# Designing a nanobody against a T9SS sorting domain protein

The target is a T9SS type A sorting domain-containing protein from Bacteroidota.

Target sequence: MVKLKDKDKEEKARIDLEAVPNPTEYFTNVIVSFDYSKGTATLYDLSGRTISRTEIKGEKTIPVDLTNLPTGIYVVEIKTDTETGGVKVIKK

Starting nanobody, numbered sequentially along its chain: QVQLQESGGGLVQAGGSLRLSCAASGSTSRIAFMGWYRQAPGKEREQVAGINIFGGAIYADSVKGRFTISRDNDTVYLQMNSLKPEDTAVYYCAASYLVFAHSEGEYDYWGQGTQVTVSS

Co-folded model of the target and the binder:
């Protein structure tokens, strides 16, 4: 169940995002299921290092480039003025 | 509304081990990152370790190789080995909606703290 609220008084549900293709050899498109006006898309490795960060302005399909990264597991965080979510991305 | 309950603090001799636990309760479905801060007397609060729902983990340089963070559902654990007097502090559990939280302002909920004292 997804439950959105105006202030800090109500429960928020976890936002599941999709990334396609996943696994990927080069890039993936992160699909944002909710409306927003501004935010960031941040690619992290599993040690919490920021690999890339891109400002986003309402796009529902956000390309993330993993071309020069080692094979492994990465996480994309979508942080916006309405919701925050994340998705695991597997680099081949 | 999320409540964080810490346990496992206490007094231990240098070289010893201690395991801290933090159980999150309430509306926890949006919590993506949980971790530990500590504050020694006269010092600023500093991040110790944190772990997210995707298996990503961060550690302060001062504890790498000695401390291990782990997670089981809404409970996180901090295994502290090879303890030193410098590890003496109040340890605070904290939780965030972010995938990684790197600074105090990025955490949404805080526990009340548990004292760890390492005697020489």
């Amino acid at each position: 169940m997804v439950k959105l609220k105006d202030k800090d008084k109500e429960e928020k549900a976890r936002i599941d995002l999709e990334a396609v293709p996943n696994p990927t050899e080069y890039f993936t498109n992160v699909i944002v299921s909710f409306d927003y006006s501004k935010g960031t898309a941040t690619l992290y490795d599993l040690s919490g290092r920021t690999i890339s960060r891109t400002e986003i302005k309402g796009e529902k399909t956000i390309p993330v480039d993993l071309t020069n990264l080692p094979t492994g597991i990465y996480v994309v965080e979508i942080k916006t003025d309405t919701e925050t979510g994340g998705v695991k991305v597997i680099k081949k | 509304q999320v409540q964080l309950q810490e346990s496992g603090g206490g007094l231990v001799q240098a070289g010893g081990s201690l395991r801290l636990s933090c159980a999150a309760s309430g509306s926890t479905s949006r919590i993506a990152f949980m971790g530990w801060y500590r504050q020694a007397p006269g010092k600023e609060r500093e991040q110790v370790a944190g772990i997210n729902i995707f298996g990503g983990a961060i550690y302060a340089d001062s504890v790498k190789g000695r401390f291990t963070i782990s997670r089981d559902n809404d409970t996180v654990y901090l295994q502290m080995n090879s303890l030193k007097p410098e590890d003496t502090a109040v340890y605070y559990c904290a939780a965030s909606y972010l995938v990684f939280a790197h600074s105090e302002g990025e955490y949404d909920y805080w526990g009340q703290g548990t004292q760890v004292t390492v005697s020489s």

All structures and binding effects here come from computation, not experiment.

## CDR1 and CDR3 against the target's loops

Trial 1. What follows from the binder replacements I31R in CDR1 and Y97I and H102R in CDR3? I31 has no stable contact, Y97 grazes target T84, and H102 rests on target Y44 while hydrogen-bonding to the G48 backbone.

Prediction: Binding is much weaker. The binder shifts, and I97 meets target K12, but R31 finds no partner. R102 keeps the G48 bond without the Y44 packing, and binder R30 loses its salt bridge to target E83. These losses may outweigh the gains.

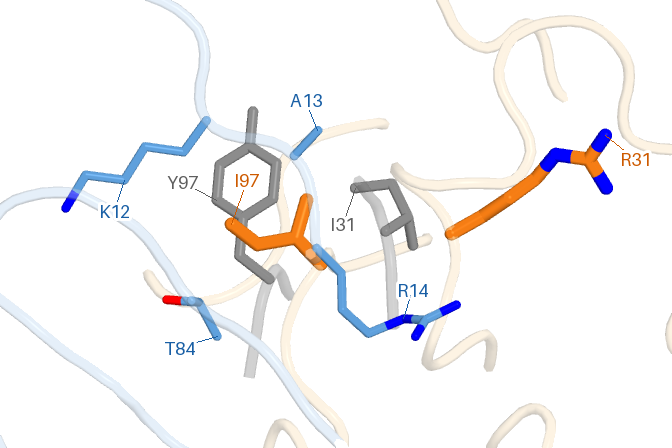
Y97I and I31R near target K12, A13, R14 and T84, with old side chains gray, new ones orange and target residues blue. Dashes in these pictures mark polar contacts in a single prediction; the description keeps to bonds found in a majority of the models.

Trial 2. What if I31R and Y97I are made while H102 stays? The old residues offer only Y97's light touch on target T84.

Prediction: This variant also falls far behind, with no reliable placement on the target. H102R therefore is not needed for a setback, though the sparse original contacts do not explain it.

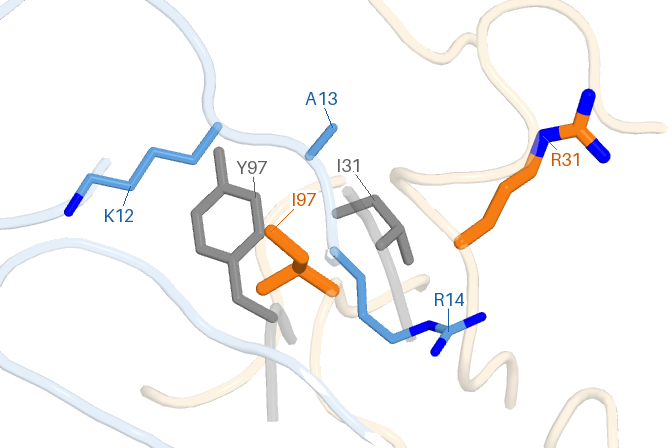
Y97I and I31R near target K12, A13 and R14.

Trial 3. How do F100V and H102T fare in CDR3? F100 lies against target Y44, L46, S47 and G48, and H102 shares Y44 and G48.

Prediction: Binding is far weaker, and no clear binding arrangement emerges. Two short, branched side chains probably cannot cover the surface that the rings did.

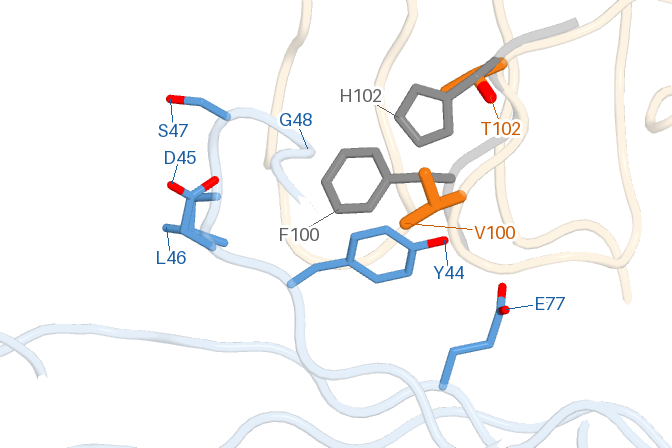
F100V and H102T overlaid on the starting pose, near target Y44 to G48.

Trial 4. What happens when I31R and H102R accompany A32G in CDR1? Neither I31 nor A32 holds a lasting contact, while H102 touches target Y44 and G48.

Prediction: The variant comes out far behind, its position uncertain. Nothing singles out one replacement as the cause.

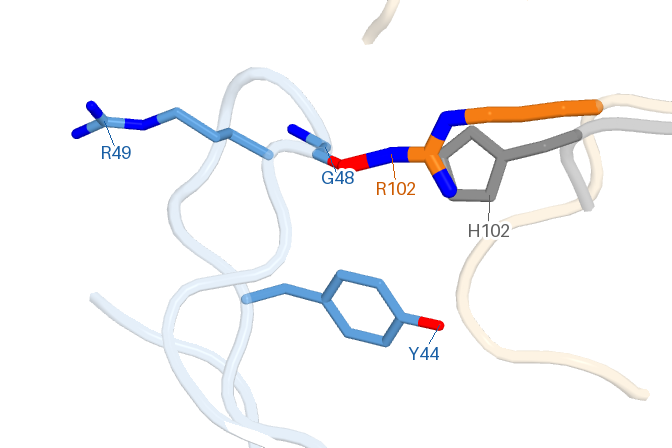
H102R near target Y44, G48 and R49.

Trial 5. What about S27R in CDR1 with F100L? S27 sits against target E11, and F100 covers Y44 and L46 to G48.

Prediction: Binding weakens sharply, and the complex is poorly defined. Leucine is hydrophobic but lacks phenylalanine's flat face, which may matter here. The bulky R27 could also contribute.

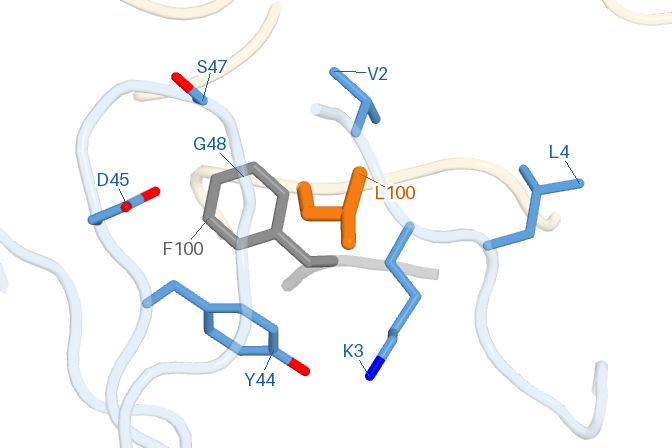
F100L near target Y44, D45, S47 and G48.

## CDR2 and CDR3 on the target's strands

Trial 6. What do F54V in CDR2 and V99I in CDR3 bring? F54 contacts target V75, G86 and V87. V99 contacts V75 and E77, also hydrogen-bonding to E77 through its own backbone.

Prediction: The variant binds much more weakly and has no dependable pose. Shrinking one side chain and enlarging the other may spoil their shared fit around target V75.

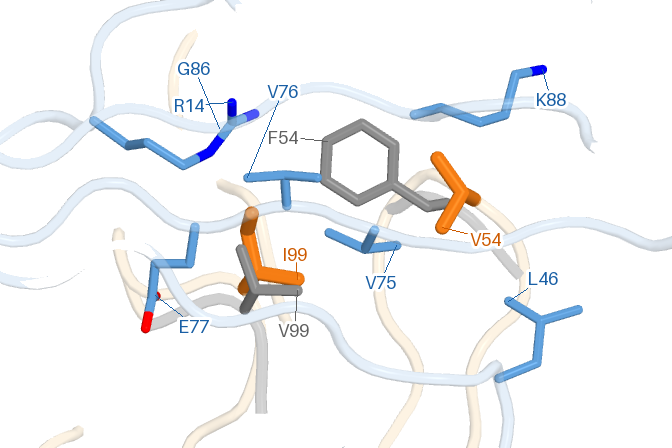
V99I and F54V near target V75, E77, G86 and K88.

## Around the target's E11 to D16 loop

Trial 7. How does T28I in CDR1 combine with Y97I? T28 has no persistent partner, and Y97 only brushes target T84.

Prediction: The pair comes out ahead and enters the working design. I28 lightly touches target E11, and I97 still just reaches T84. Such faint contacts do not explain the gain.

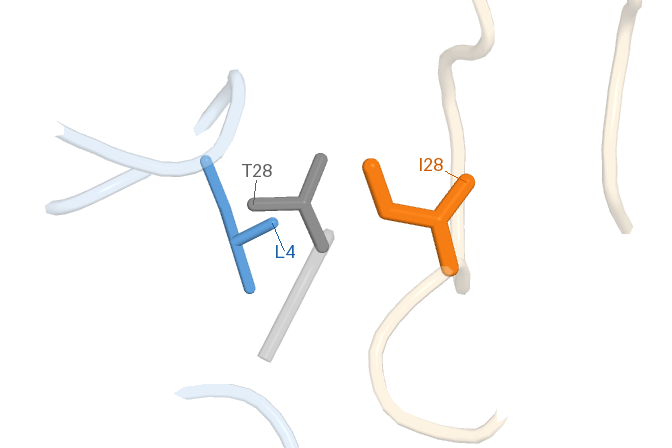
T28I near target L4.

Trial 8. What do I31R, H102R and the CDR2 replacement I53E do on this background? Neither isoleucine engages the target steadily, and H102 bonds to the target's G48 backbone.

Prediction: Binding is stronger, and all three are carried forward. The binder shifts, with R31 forming a salt bridge to target D16 and E53 another to target R14. R102 retains the G48 bond. The complementary charges plausibly outweigh E53's closeness to the like-charged D16 and the loss of the bridge from binder R30 to target E83. R31 had no partner in trial 1, so its value seems to depend on context.

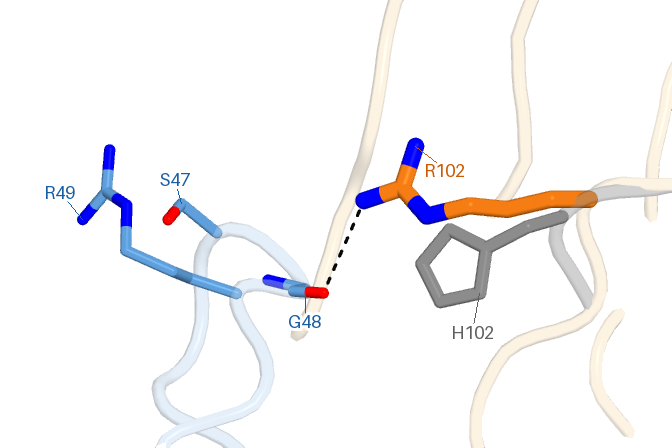
H102R with both binders superposed, near target S47, G48 and R49.

Trial 9. Where do E53D and R102N lead? E53 pairs with target R14 and lies near D16, while R102 bonds to the G48 backbone.

Prediction: Binding is far weaker, with no trustworthy placement. Aspartate keeps the charge but is shorter, so it may miss R14 while still repelling D16. The share due to R102N is unknown.

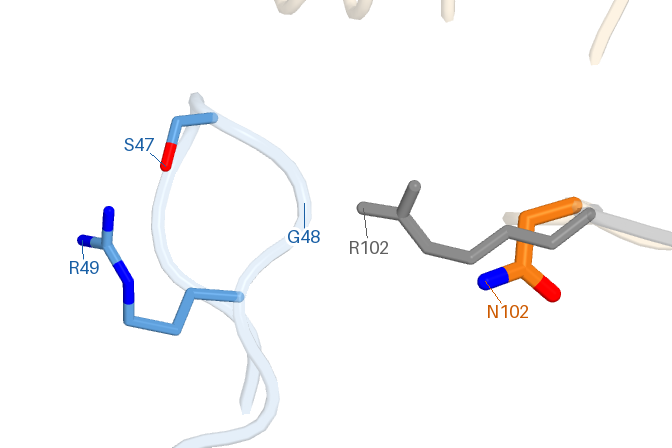
R102N overlaid on the working design's pose, near target S47, G48 and R49.

Trial 10. What is the effect of A32G with D108L in CDR3? A32 skims target R14, and D108 both packs against target K12 and forms a salt bridge with it.

Prediction: This variant binds more tightly and becomes the working design. G32 still skims R14, and L108 lies against K12 without the bridge. Binder S27 gains contact with target A13, and binder F100 regains target S47. Leucine may suit the lysine's hydrocarbon stem, and glycine may let CDR1 settle, but their effects are not separated.

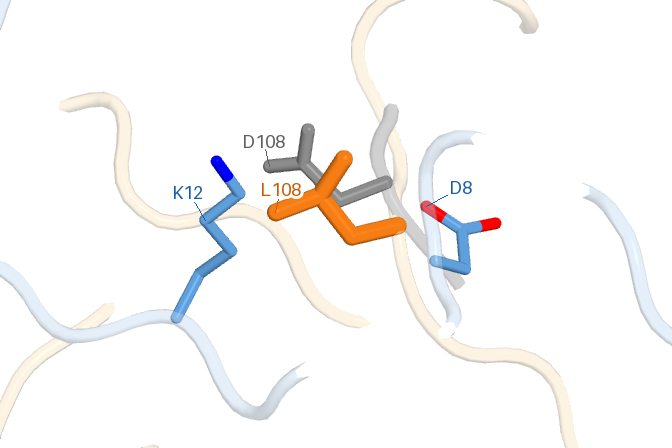
D108L near target D8 and K12.

Trial 11. How does G32E fare alongside F100L? G32 just reaches target R14, and F100 spans Y44 and L46 to G48.

Prediction: The variant lands far behind, without a settled arrangement. Glutamate might crowd the space beside R14. Still, every trial that removes the F100 ring fares badly, suggesting that it matters.

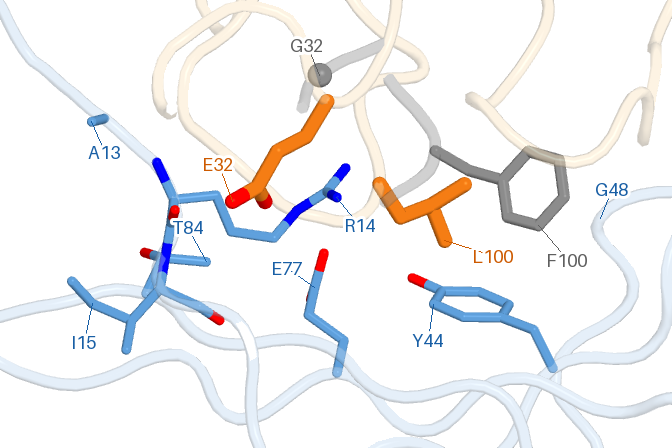
F100L and G32E overlaid on the working design's pose, near target R14, Y44, G48 and E77.

Trial 12. What comes of A57T in CDR2 and Y109D in CDR3? A57 makes a backbone-to-backbone hydrogen bond with target L46, and Y109 bonds to the target's K12 backbone.

Prediction: Binding is weaker. T57 preserves the L46 bond, which needs no particular side chain, but D109 has no steady partner. Binder V2 and S27 also let go of target E11. Despite new contacts with K12 and R14, losing the tyrosine's reach may loosen this edge.

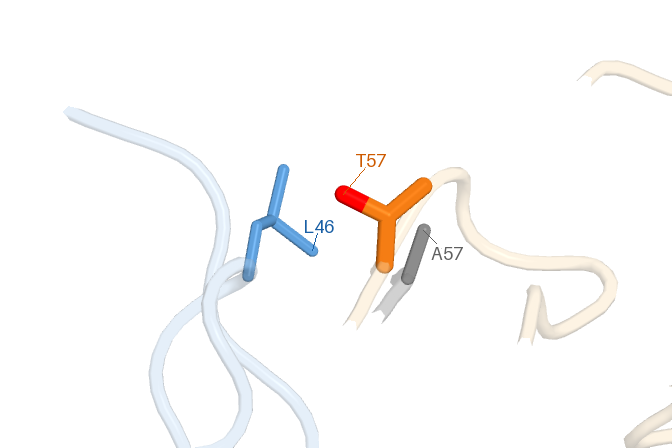
A57T beside target L46.

Trial 13. What happens with R31D and R102N? R31 bonds to the target's R14 backbone and lies against D16 in a salt bridge. R102 now only grazes target S47 and G48.

Prediction: The pair comes out behind. D31 puts a negative charge beside D16, and N102 makes no lasting contact. Turning attraction into repulsion is the likelier cause.

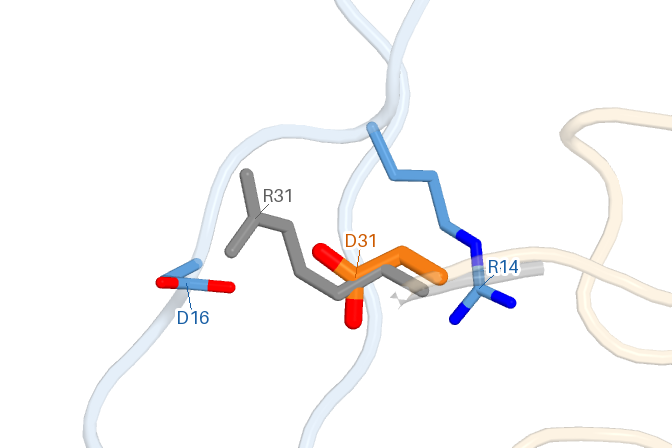
R31D near target R14 and D16.

Trial 14. And if the same arginines, 31 at target R14 and D16 and 102 at S47 and G48, are changed by R31L and R102Y?

Prediction: Binding is much weaker. Y102 bonds to the G48 backbone, but L31 merely brushes R14, and binder S27 loses its hold on target E11 and K12. Leucine can supply neither arginine's charge nor its side-chain hydrogen bonds, which may unsettle CDR1.

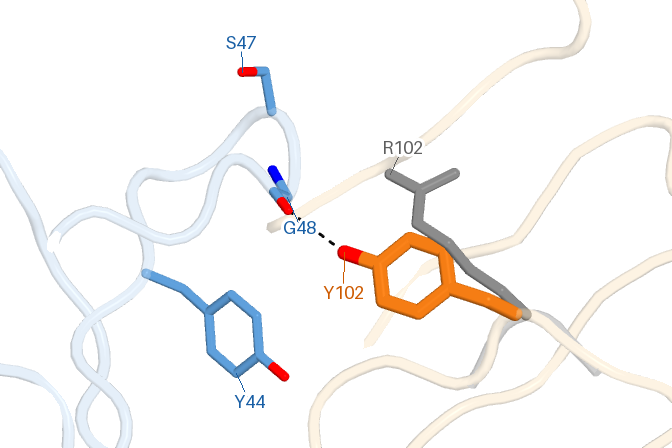
R102Y near target Y44, S47 and G48.

## CDR2 and the target's L46 to G48 loop

Trial 15. What results from F54M and G56N, both in CDR2? F54 rests on target V75, V87 and K88, and G56 lightly touches L46.

Prediction: The variant trails by a wide margin, and its pose is unresolved. Flexible methionine may fit the valines less well than a rigid ring, or asparagine may strain a turn suited to glycine.

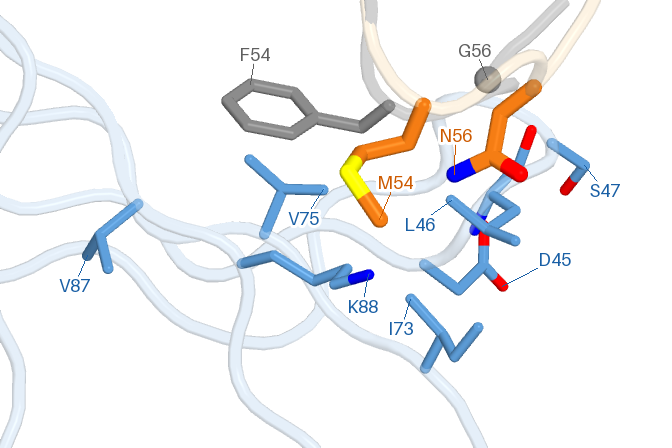
F54M and G56N overlaid on the working design's pose, near target L46, V75, V87 and K88.

Trial 16. How do F33K in CDR1, I58V in CDR2 and R102Y fare together? F33 grazes target R14, while I58 and R102 skim S47 and G48.

Prediction: Binding is far weaker, with no convincing placement. Lysine could repel R14 or remove support for the binder's loops, but these slight contacts cannot establish the cause.

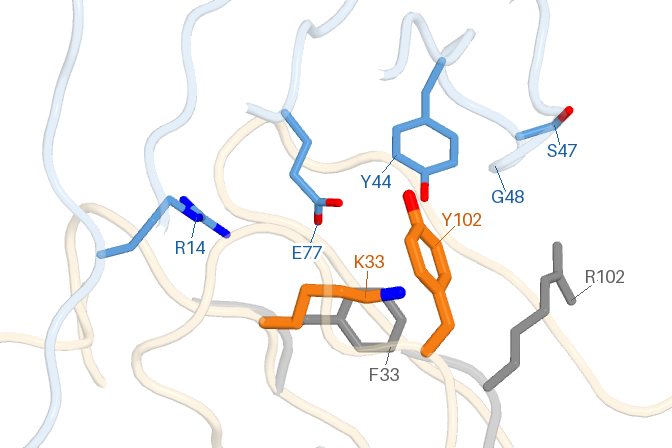
R102Y and F33K overlaid on the working design's pose, near target R14, Y44, S47 and G48.

## The whole interface

The best design comes from trial 10 and carries T28I, I31R, A32G, I53E, Y97I, H102R and D108L. It is predicted to bind much more tightly than the starting nanobody, with a well-defined modelled interface.

Final sequence: QVQLQESGGGLVQAGGSLRLSCAASGSISRRGFMGWYRQAPGKEREQVAGINEFGGAIYADSVKGRFTISRDNDTVYLQMNSLKPEDTAVYYCAASILVFARSEGEYLYWGQGTQVTVSS

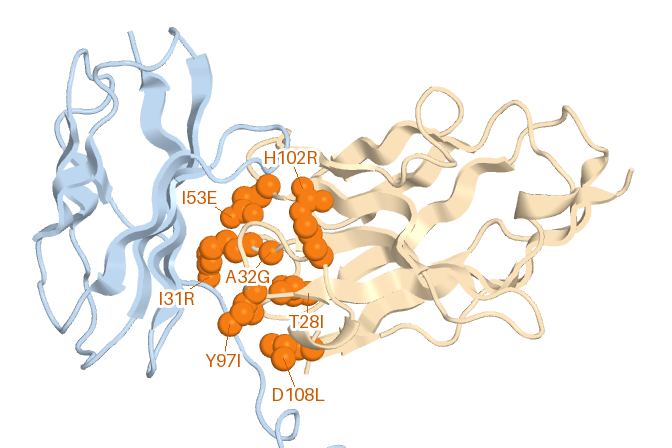
The final complex, with the target pale blue, the binder pale orange and side chains that differ from the start as orange spheres.

The predictions favor aromatic rings at binder 54, over target V75, V87 and K88, and at binder 100, over target Y44 and L46 to G48. Binder V99 adds compact hydrophobic packing on target V75 and E77. At the target's charged loop, they favor long, complementary side chains: binder R31 for D16 and binder E53 for R14.

Around target E11 to A13, the favored binder has a small polar S27, hydrophobic I97 and L108, and Y109 reaching the K12 backbone. The binder's own backbone bonds to target R14, L46 and E77 through positions 97 and 98, 57, and 99, respectively.

The predictions discourage losing the rings at 54, 100 or 109, shortening E53, or making position 31 acidic or leucine. Since every trial combines replacements, these preferences are inferences and may depend on the neighbouring residues.